Researcher: The target is the 3C protease domain of human rhinovirus 1A: GPEEEFGRSILKNNTCVITTGNGKFTGLGIHDRILIIPTHADPGREVQVNGVHTKVLDSYDLYNRDGVKLEITVIQLDRNEKFRDIRKYIPETEDDYPECNLALSANQDEPTIIKVGDVVSYGNILLSGNQTARMLKYNYPTKSGYCGGVLYKIGQILGIHVGGNGRDGFSAMLLRSYF

The starting minibinder is: MSEEDKVYLVAKDEDGKLLAAPAPFDKIDKAFFEAFSKKKREEIIKRIEENEKKNKKAKKKGKKKVKKN

Backbone model:
């Protein structure tokens, strides 16, 4: 239906597989040559974008006013094809959602969409010992390899997956004002 | 967006020193980072460094609740 079509469009036009020194991540291109990845991907000065070596011209990690990580890193790539502008799908305010979808490009045999439930604004977690703010929590046993996966509903791009505890998964919340 | 909801973009310069400026990303370049109030920049960087220190201590004591799953 329309919701799956929206997710497939995002997977096709706005996700890529990003390879860094820390592994493979789903990356979300939001406009121009601007890509969003989890901060723990730690891209360095070069990444692979769908297996192609690409220079990182600029890299910015996001923090809240208290100096706490948001686990979102924004990178500007050198010479990739420009991404379709999807900033209009990023909400202006946080919310809770009974059910969302998580779209995965990296570490899957093929691009995959899974349903996750009870998505709530959660606040802070300790992500591998690092205090991290503005999480969305969902009741799904996520796996290593899901990081960077795009949490969405039809017409809304809500977050990128950054961690889990075996019972629940967590996304870094995306808000329009970031971009 | 109120001041309490402000989000900051943080990068390192050529010497490894932290630079910070308020979001959004697409309006930020090196000159904008340098024009951002020095006092406010130093305040946010101090908070970042304090939190990194706390994170480092928590890791040494094995405080982990969420993994990169």
């Amino acid at each position: 239906g329309p919701e799956e079509e929206f997710g497939r469009s995002i997977l096709k036009n706005n996700t890529c597989v990003i390879t860094t020194g820390n592994g493979k991540f789903t990356g979300l291109g939001i406009h121009d040559r601007i890509l969003i990845i989890p901060t723990h991907a730690d891209p360095g000065r070069e990444v692979q974008v769908n297996g192609v070596h690409t220079k990182v011209l600029d890299s910015y990690d996001l923090y809240n006013r208290d100096g706490v990580k948001l686990e979102i890193t924004v990178i500007q790539l050198d010479r990739n094809e420009k991404f379709r502008d999807i900033r209009k799908y990023i909400p202006e305010t946080e919310d809770d959602y009974p059910e969302c979808n998580l779209a995965l490009s990296a570490n899957q045999d093929e691009p995959t969409i899974i349903k996750v439930g009870d998505v709530v604004s959660y606040g802070n977690i300790l992500l591998s010992g690092n205090q991290t703010a503005r999480m969305l929590k969902y009741n799904y046993p996520t796996k290593s390899g899901y990081c960077g996966g795009v949490l969405y509903k039809i017409g809304q791009i809500l977050g990128i997956h950054v961690g889990g505890n075996g019972r629940d998964g967590f996304s870094a919340m995306l808000l329009r004002s970031y971009f | 967006m109120s001041e309490e909801d402000k989000v900051y973009l943080v990068a390192k310069d050529e010497d490894g020193k932290l630079l910070a400026a308020p979001a959004p990303f697409d309006k930020i370049d090196k000159a904008f980072f340098e024009a951002f109030s020095k006092k406010k920049r130093e305040e946010i960087i101090k908070r970042i460094e304090e939190n990194e220190k706390k994170n480092k201590k928590a890791k040494k004591k094995g405080k982990k609740k969420v993994k990169k799953n």

How does it sit?

Modeller: Its first strand pairs with target D61 and Y63, its second helix runs past target R65 and N130, and its tail lies in the groove by target H40. All structures here are computed, and each effect reflects a predicted interface score, not a measurement.

Researcher: What do binder substitutions A11→G and K68→Y do? A11 touches target Y60, and K68 target H40.

Modeller: Predicted binding is stronger, so this variant becomes the parent sequence. Y68 keeps target H40 and adds L127, S128 and a hydrogen bond to N130, while G11 makes little contact. The ring plausibly fills the groove better, though neither substitution is isolated.

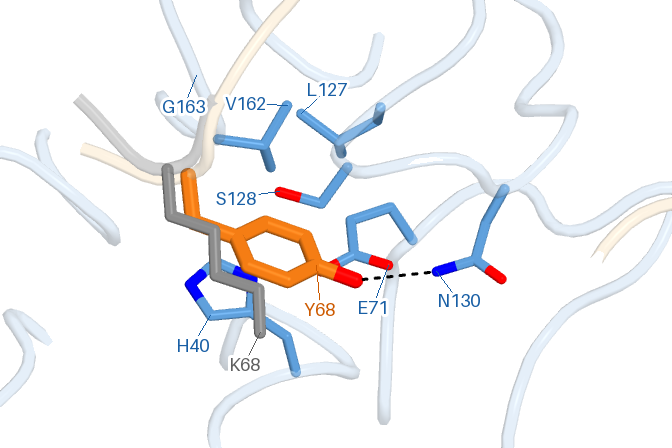
K68→Y near target H40, L127 and N130, with the old side chain gray, the new orange and the target blue. Dashes in these pictures mark polar contacts in a single prediction; only those that persist from model to model count as bonds in the text.

Researcher: And E34→A with N55→D? E34 has no lasting contact; N55 meets target N130 and Q131.

Modeller: Predicted affinity is about the same, so neither is kept. Aspartate, similar in shape to asparagine, retains both contacts.

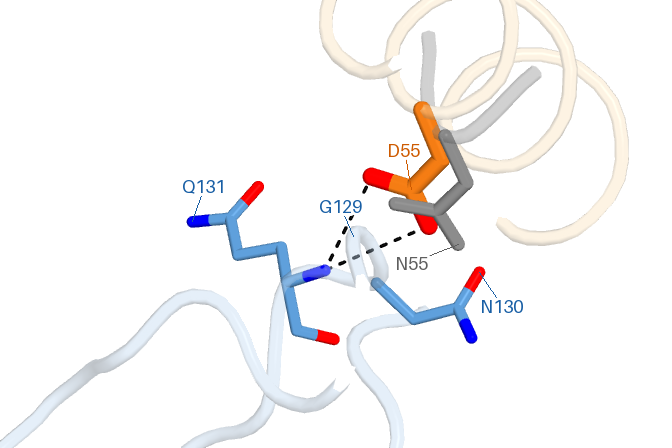
N55→D beside target N130 and Q131.

Researcher: What about I48→V and V66→Y? I48 rests on target Y63 and G67, V66 among target I125, L127 and F170.

Modeller: Predicted affinity increases, and both carry forward. V48 keeps the same partners. Y66 trades target L127 and G163 for N165, perhaps covering this partly nonpolar patch better, although either substitution could be responsible.

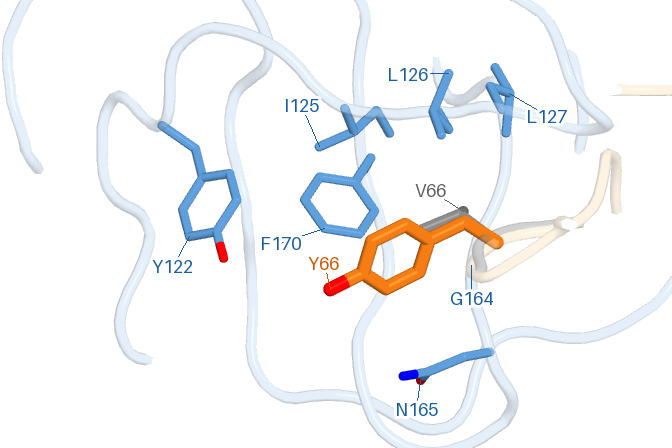
V66→Y among target I125, N165 and F170.

Researcher: Suppose N55→D accompanies I28→A, where isoleucine touches target Y60?

Modeller: That is inferior by the score. A28 still reaches target Y60, and D55 loses a hydrogen bond to target N130. Since D55 is tolerated earlier, reduced nonpolar bulk at 28 seems the likelier cause.

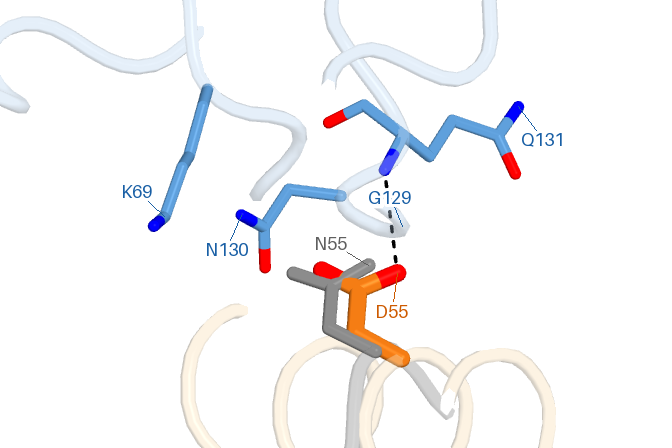
N55→D near target K69, N130 and Q131.

Researcher: How about V48→F, against target Y63, with Y66→R, against target I125 and F170?

Modeller: Predicted binding is far weaker, and the binder cannot be placed reliably. Crowding at 48 or charge on a nonpolar patch might be responsible.

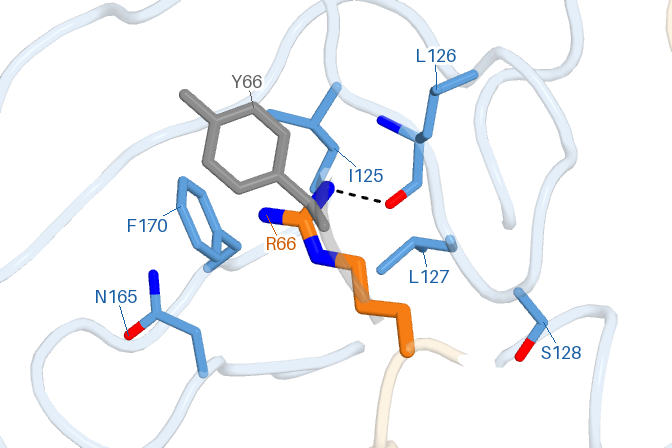
Y66→R near target I125 and F170, with the old binder overlaid on the new pose.

Researcher: And D26→E with K64→S? D26 currently lacks a steady partner; K64 touches target S128.

Modeller: The variant is slightly superior by the score and becomes the parent sequence. E26 forms a salt bridge with target R87, despite nearby D32, and S64 hydrogen-bonds to the target G129 backbone. Either could help.

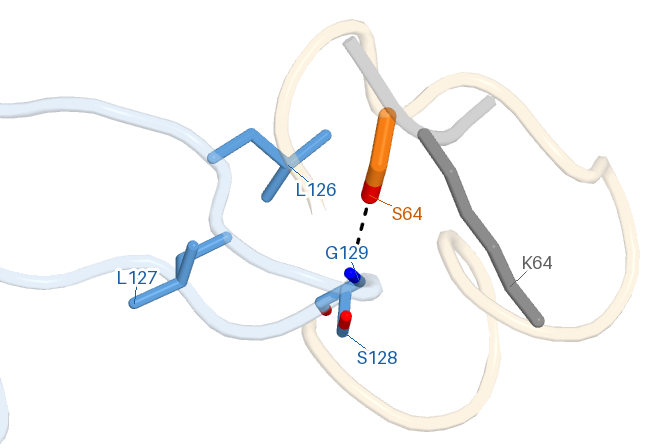
K64→S beside target S128 and G129.

Researcher: What of E52→M and K65→Y? E52 pairs with target K69, while K65 grazes target L126 and N165.

Modeller: Predicted affinity decreases. Neither new side chain makes much contact, so the lost salt bridge probably goes uncompensated.

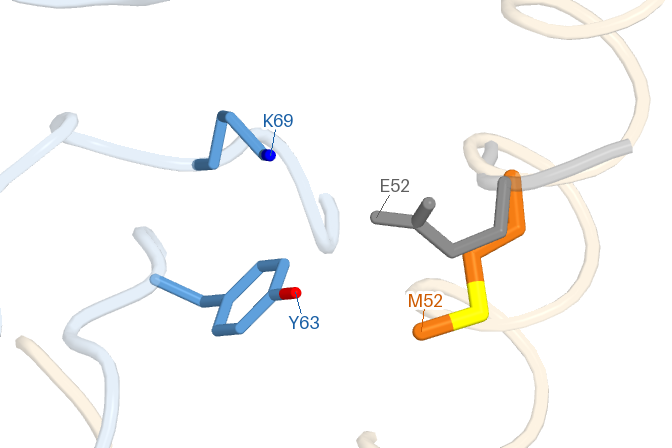
E52→M near target Y63 and K69.

Researcher: What happens with Y66→D and Y68→T, replacing the rings on target F170 and H40?

Modeller: Predicted binding becomes much weaker. D66 leaves target I125 and F170 for L126, and T68 retains only target H40. These short polar residues likely leave the groove underfilled.

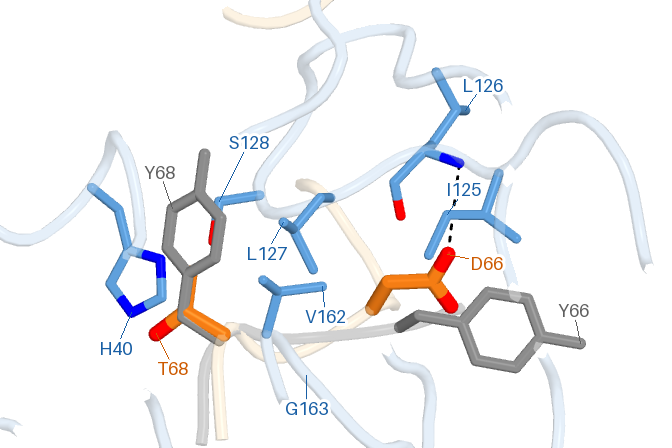
Y66→D and Y68→T near target H40, I125 and L126.

Researcher: And N55→D, at target N130, with K63→L, where lysine skims target L126?

Modeller: The score hardly moves, and the parent sequence stays. L63 remains peripheral, and D55 again loses its hydrogen bond to target N130, suggesting that bond is dispensable.

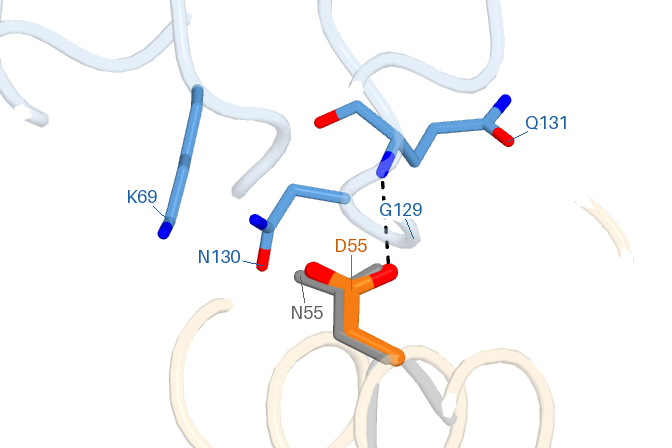
N55→D beside target G129, N130 and Q131.

Researcher: How do V7→Q and S64→Q fare? V7 nestles among target L62, L70 and Y178; S64 bonds to target G129.

Modeller: They are inferior by the score. Q64 preserves serine's contacts, but Q7 loses target L62. A polar amide probably suits that hydrophobic pocket poorly.

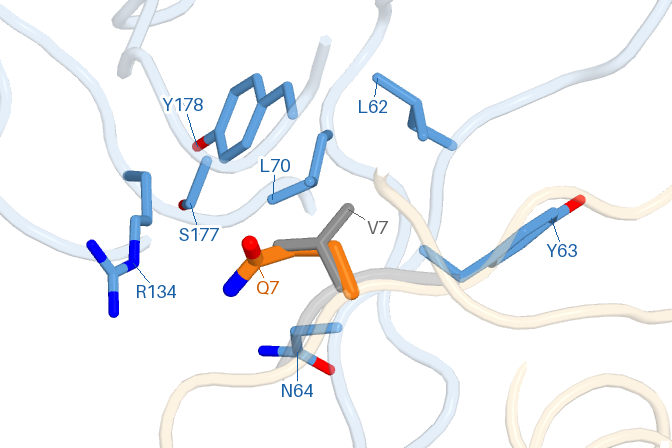
V7→Q among target L62, L70 and Y178.

Researcher: What about V7→I in that pocket, with E26→D opposite target R87?

Modeller: Predicted affinity holds level, so neither carries forward. I7 adds target Y63, N64 and R134 without evident benefit, and D26 keeps the salt bridge. Both positions seem to accept similar chemistry.

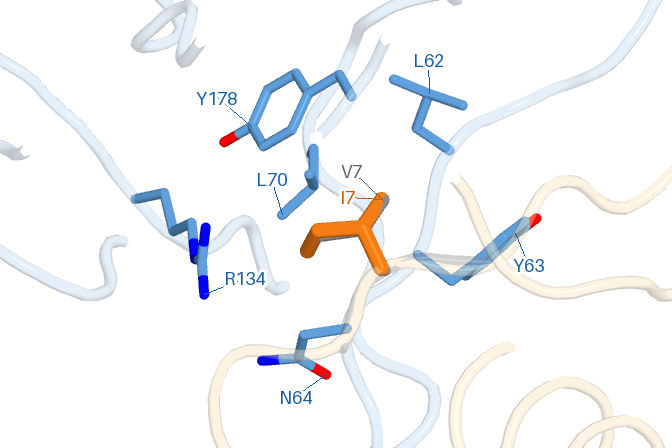
V7→I among target L62, L70 and R134.

Researcher: And Y8→T with V10→Q? Their backbones pair with the target strand, and their side chains touch target R65 and Y63.

Modeller: Predicted affinity decreases sharply, leaving no trustworthy placement. The original side chains may support the strand pairing or the binder's own fold.

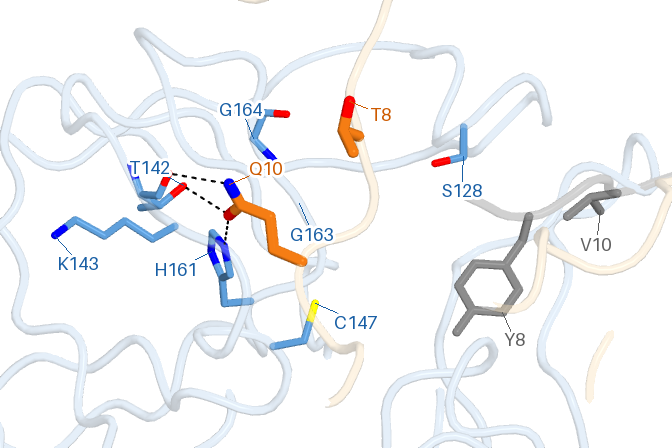
Y8→T and V10→Q near target T142, C147 and H161, with the old binder overlaid on the new pose.

Researcher: Suppose S64→K and Y68→K restore the lysines, replacing residues bonded to target G129 and N130?

Modeller: Predicted binding is weaker. Both bonds disappear, and K68 touches only target H40. This fits a useful role for tyrosine, though position 64 may contribute.

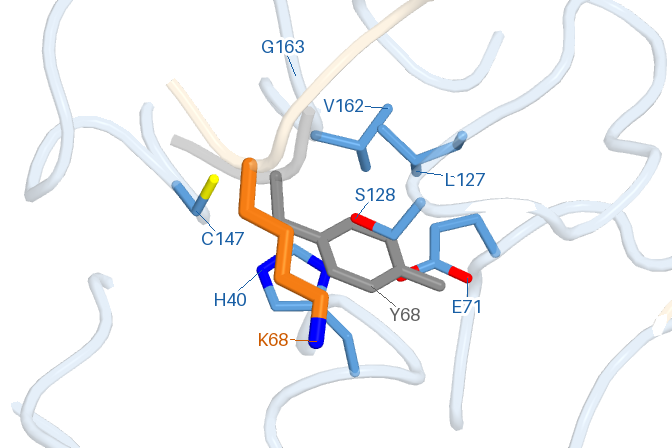
Y68→K near target H40, L127 and S128.

Researcher: What about Y66→T and N69→I? Y66 covers target I125 and F170; N69 hydrogen-bonds to target T142 and H161.

Modeller: Predicted binding is essentially unchanged, and the parent sequence stands. T66 touches target L127 and F170, while I69 reaches target T142 and H161 through its backbone. A ring at 66 therefore seems optional.

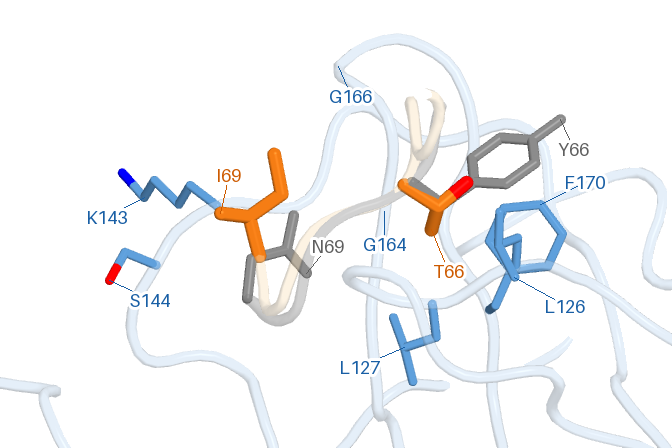
Y66→T and N69→I near target L127, K143 and F170.

Researcher: And A23→L with I44→Q? A23 lies against target Y178, I44 against target R65.

Modeller: This variant is far inferior by the score. L23 adds target L62, but binder P24 loses target F179, and Q44 exchanges packing against target R65 for a hydrogen bond to N64. Crowding or lost nonpolar contact could explain it.

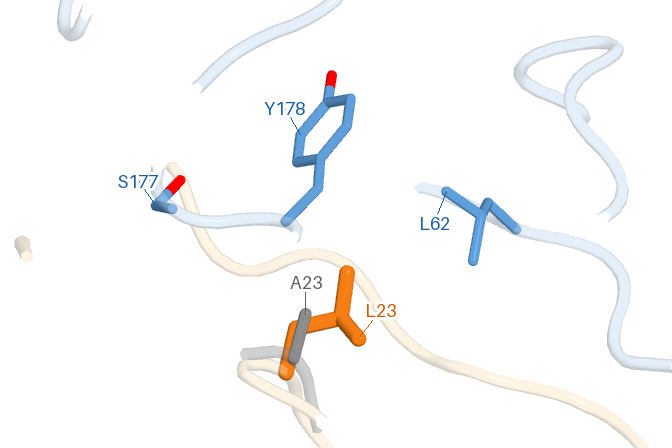
A23→L near target L62 and Y178.

Researcher: How about N55→T and N69→D, changing the amides at target Q131 and T142?

Modeller: Predicted affinity decreases. T55 loses target Q131. D69 keeps target T142 and H161 but loses backbone bonds to Y146 and C147, perhaps because the pocket accommodates extra charge poorly.

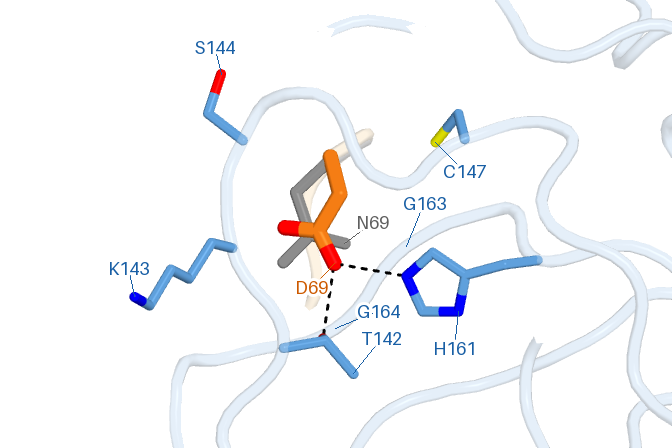
N69→D among target T142, C147 and H161.

Researcher: What do N55→Y and S64→L do? The present residues bond to the target backbone at Q131 and G129.

Modeller: Predicted binding is far weaker. Y55 leaves target N130 and contacts L126 and Q131, while leucine cannot supply serine's hydrogen bond. Compact polar residues probably fit this target turn better.

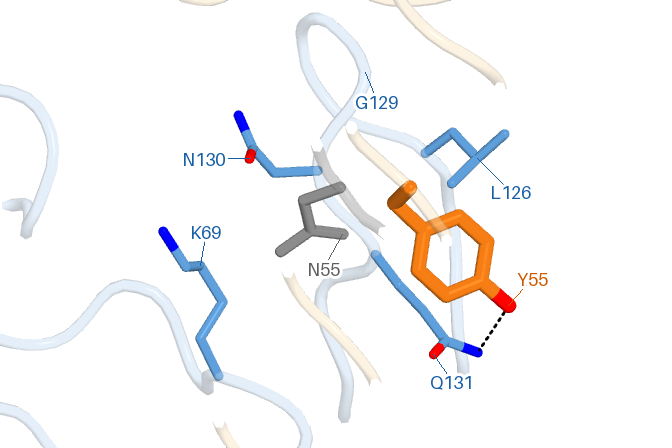
N55→Y near target L126, N130 and Q131.

Researcher: And Y68→E with N69→S, at the contacts with target H40 and T142?

Modeller: By the score, the pair is inferior. E68 keeps tyrosine's partners but approaches target E71, which may repel it. S69 shifts from target T142 and H161 toward H40 and S144.

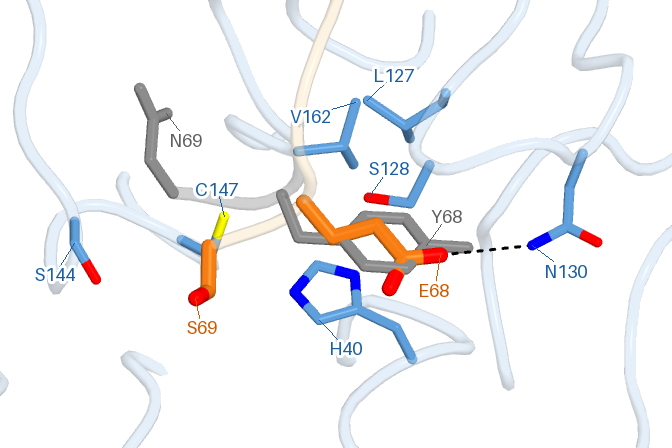
Y68→E and N69→S near target H40, S128 and S144.

Researcher: Which design is best overall?

Modeller: The one carrying A11→G, D26→E, I48→V, K64→S, V66→Y and K68→Y, with predicted binding far stronger than at the start: MSEEDKVYLVGKDEDGKLLAAPAPFEKIDKAFFEAFSKKKREEIIKRVEENEKKNKKAKKKGKSKYKYN

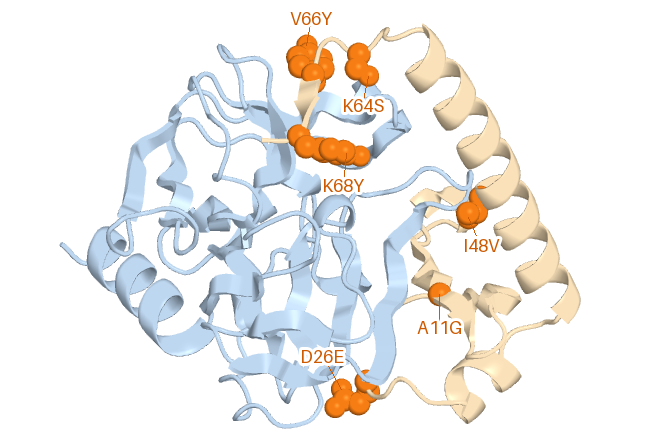
The final complex, with the target pale blue, the binder pale orange and substituted side chains as orange spheres.

Researcher: What does this target want from a binder?

Modeller: The predictions favor a paired strand with valine or isoleucine at binder position 7, alongside Y8 and V10. In the binder's tail they favor tyrosine at 68 and an uncharged residue at 66 that reaches target F170; at 69, asparagine serves, and isoleucine is tolerated alongside T66. Elsewhere on the binder, they favor a small residue at 23, nonpolar bulk at 28 and 44, acids at 26 and 52 facing target R87 and K69, asparagine or aspartate at 55, and serine at 64.

They disfavor charged side chains at binder positions 66, 68 and 69, a polar one at 7, and bulky hydrophobic ones at 48, 55 and 64. Because the substitutions come in pairs, each single-position preference remains an inference.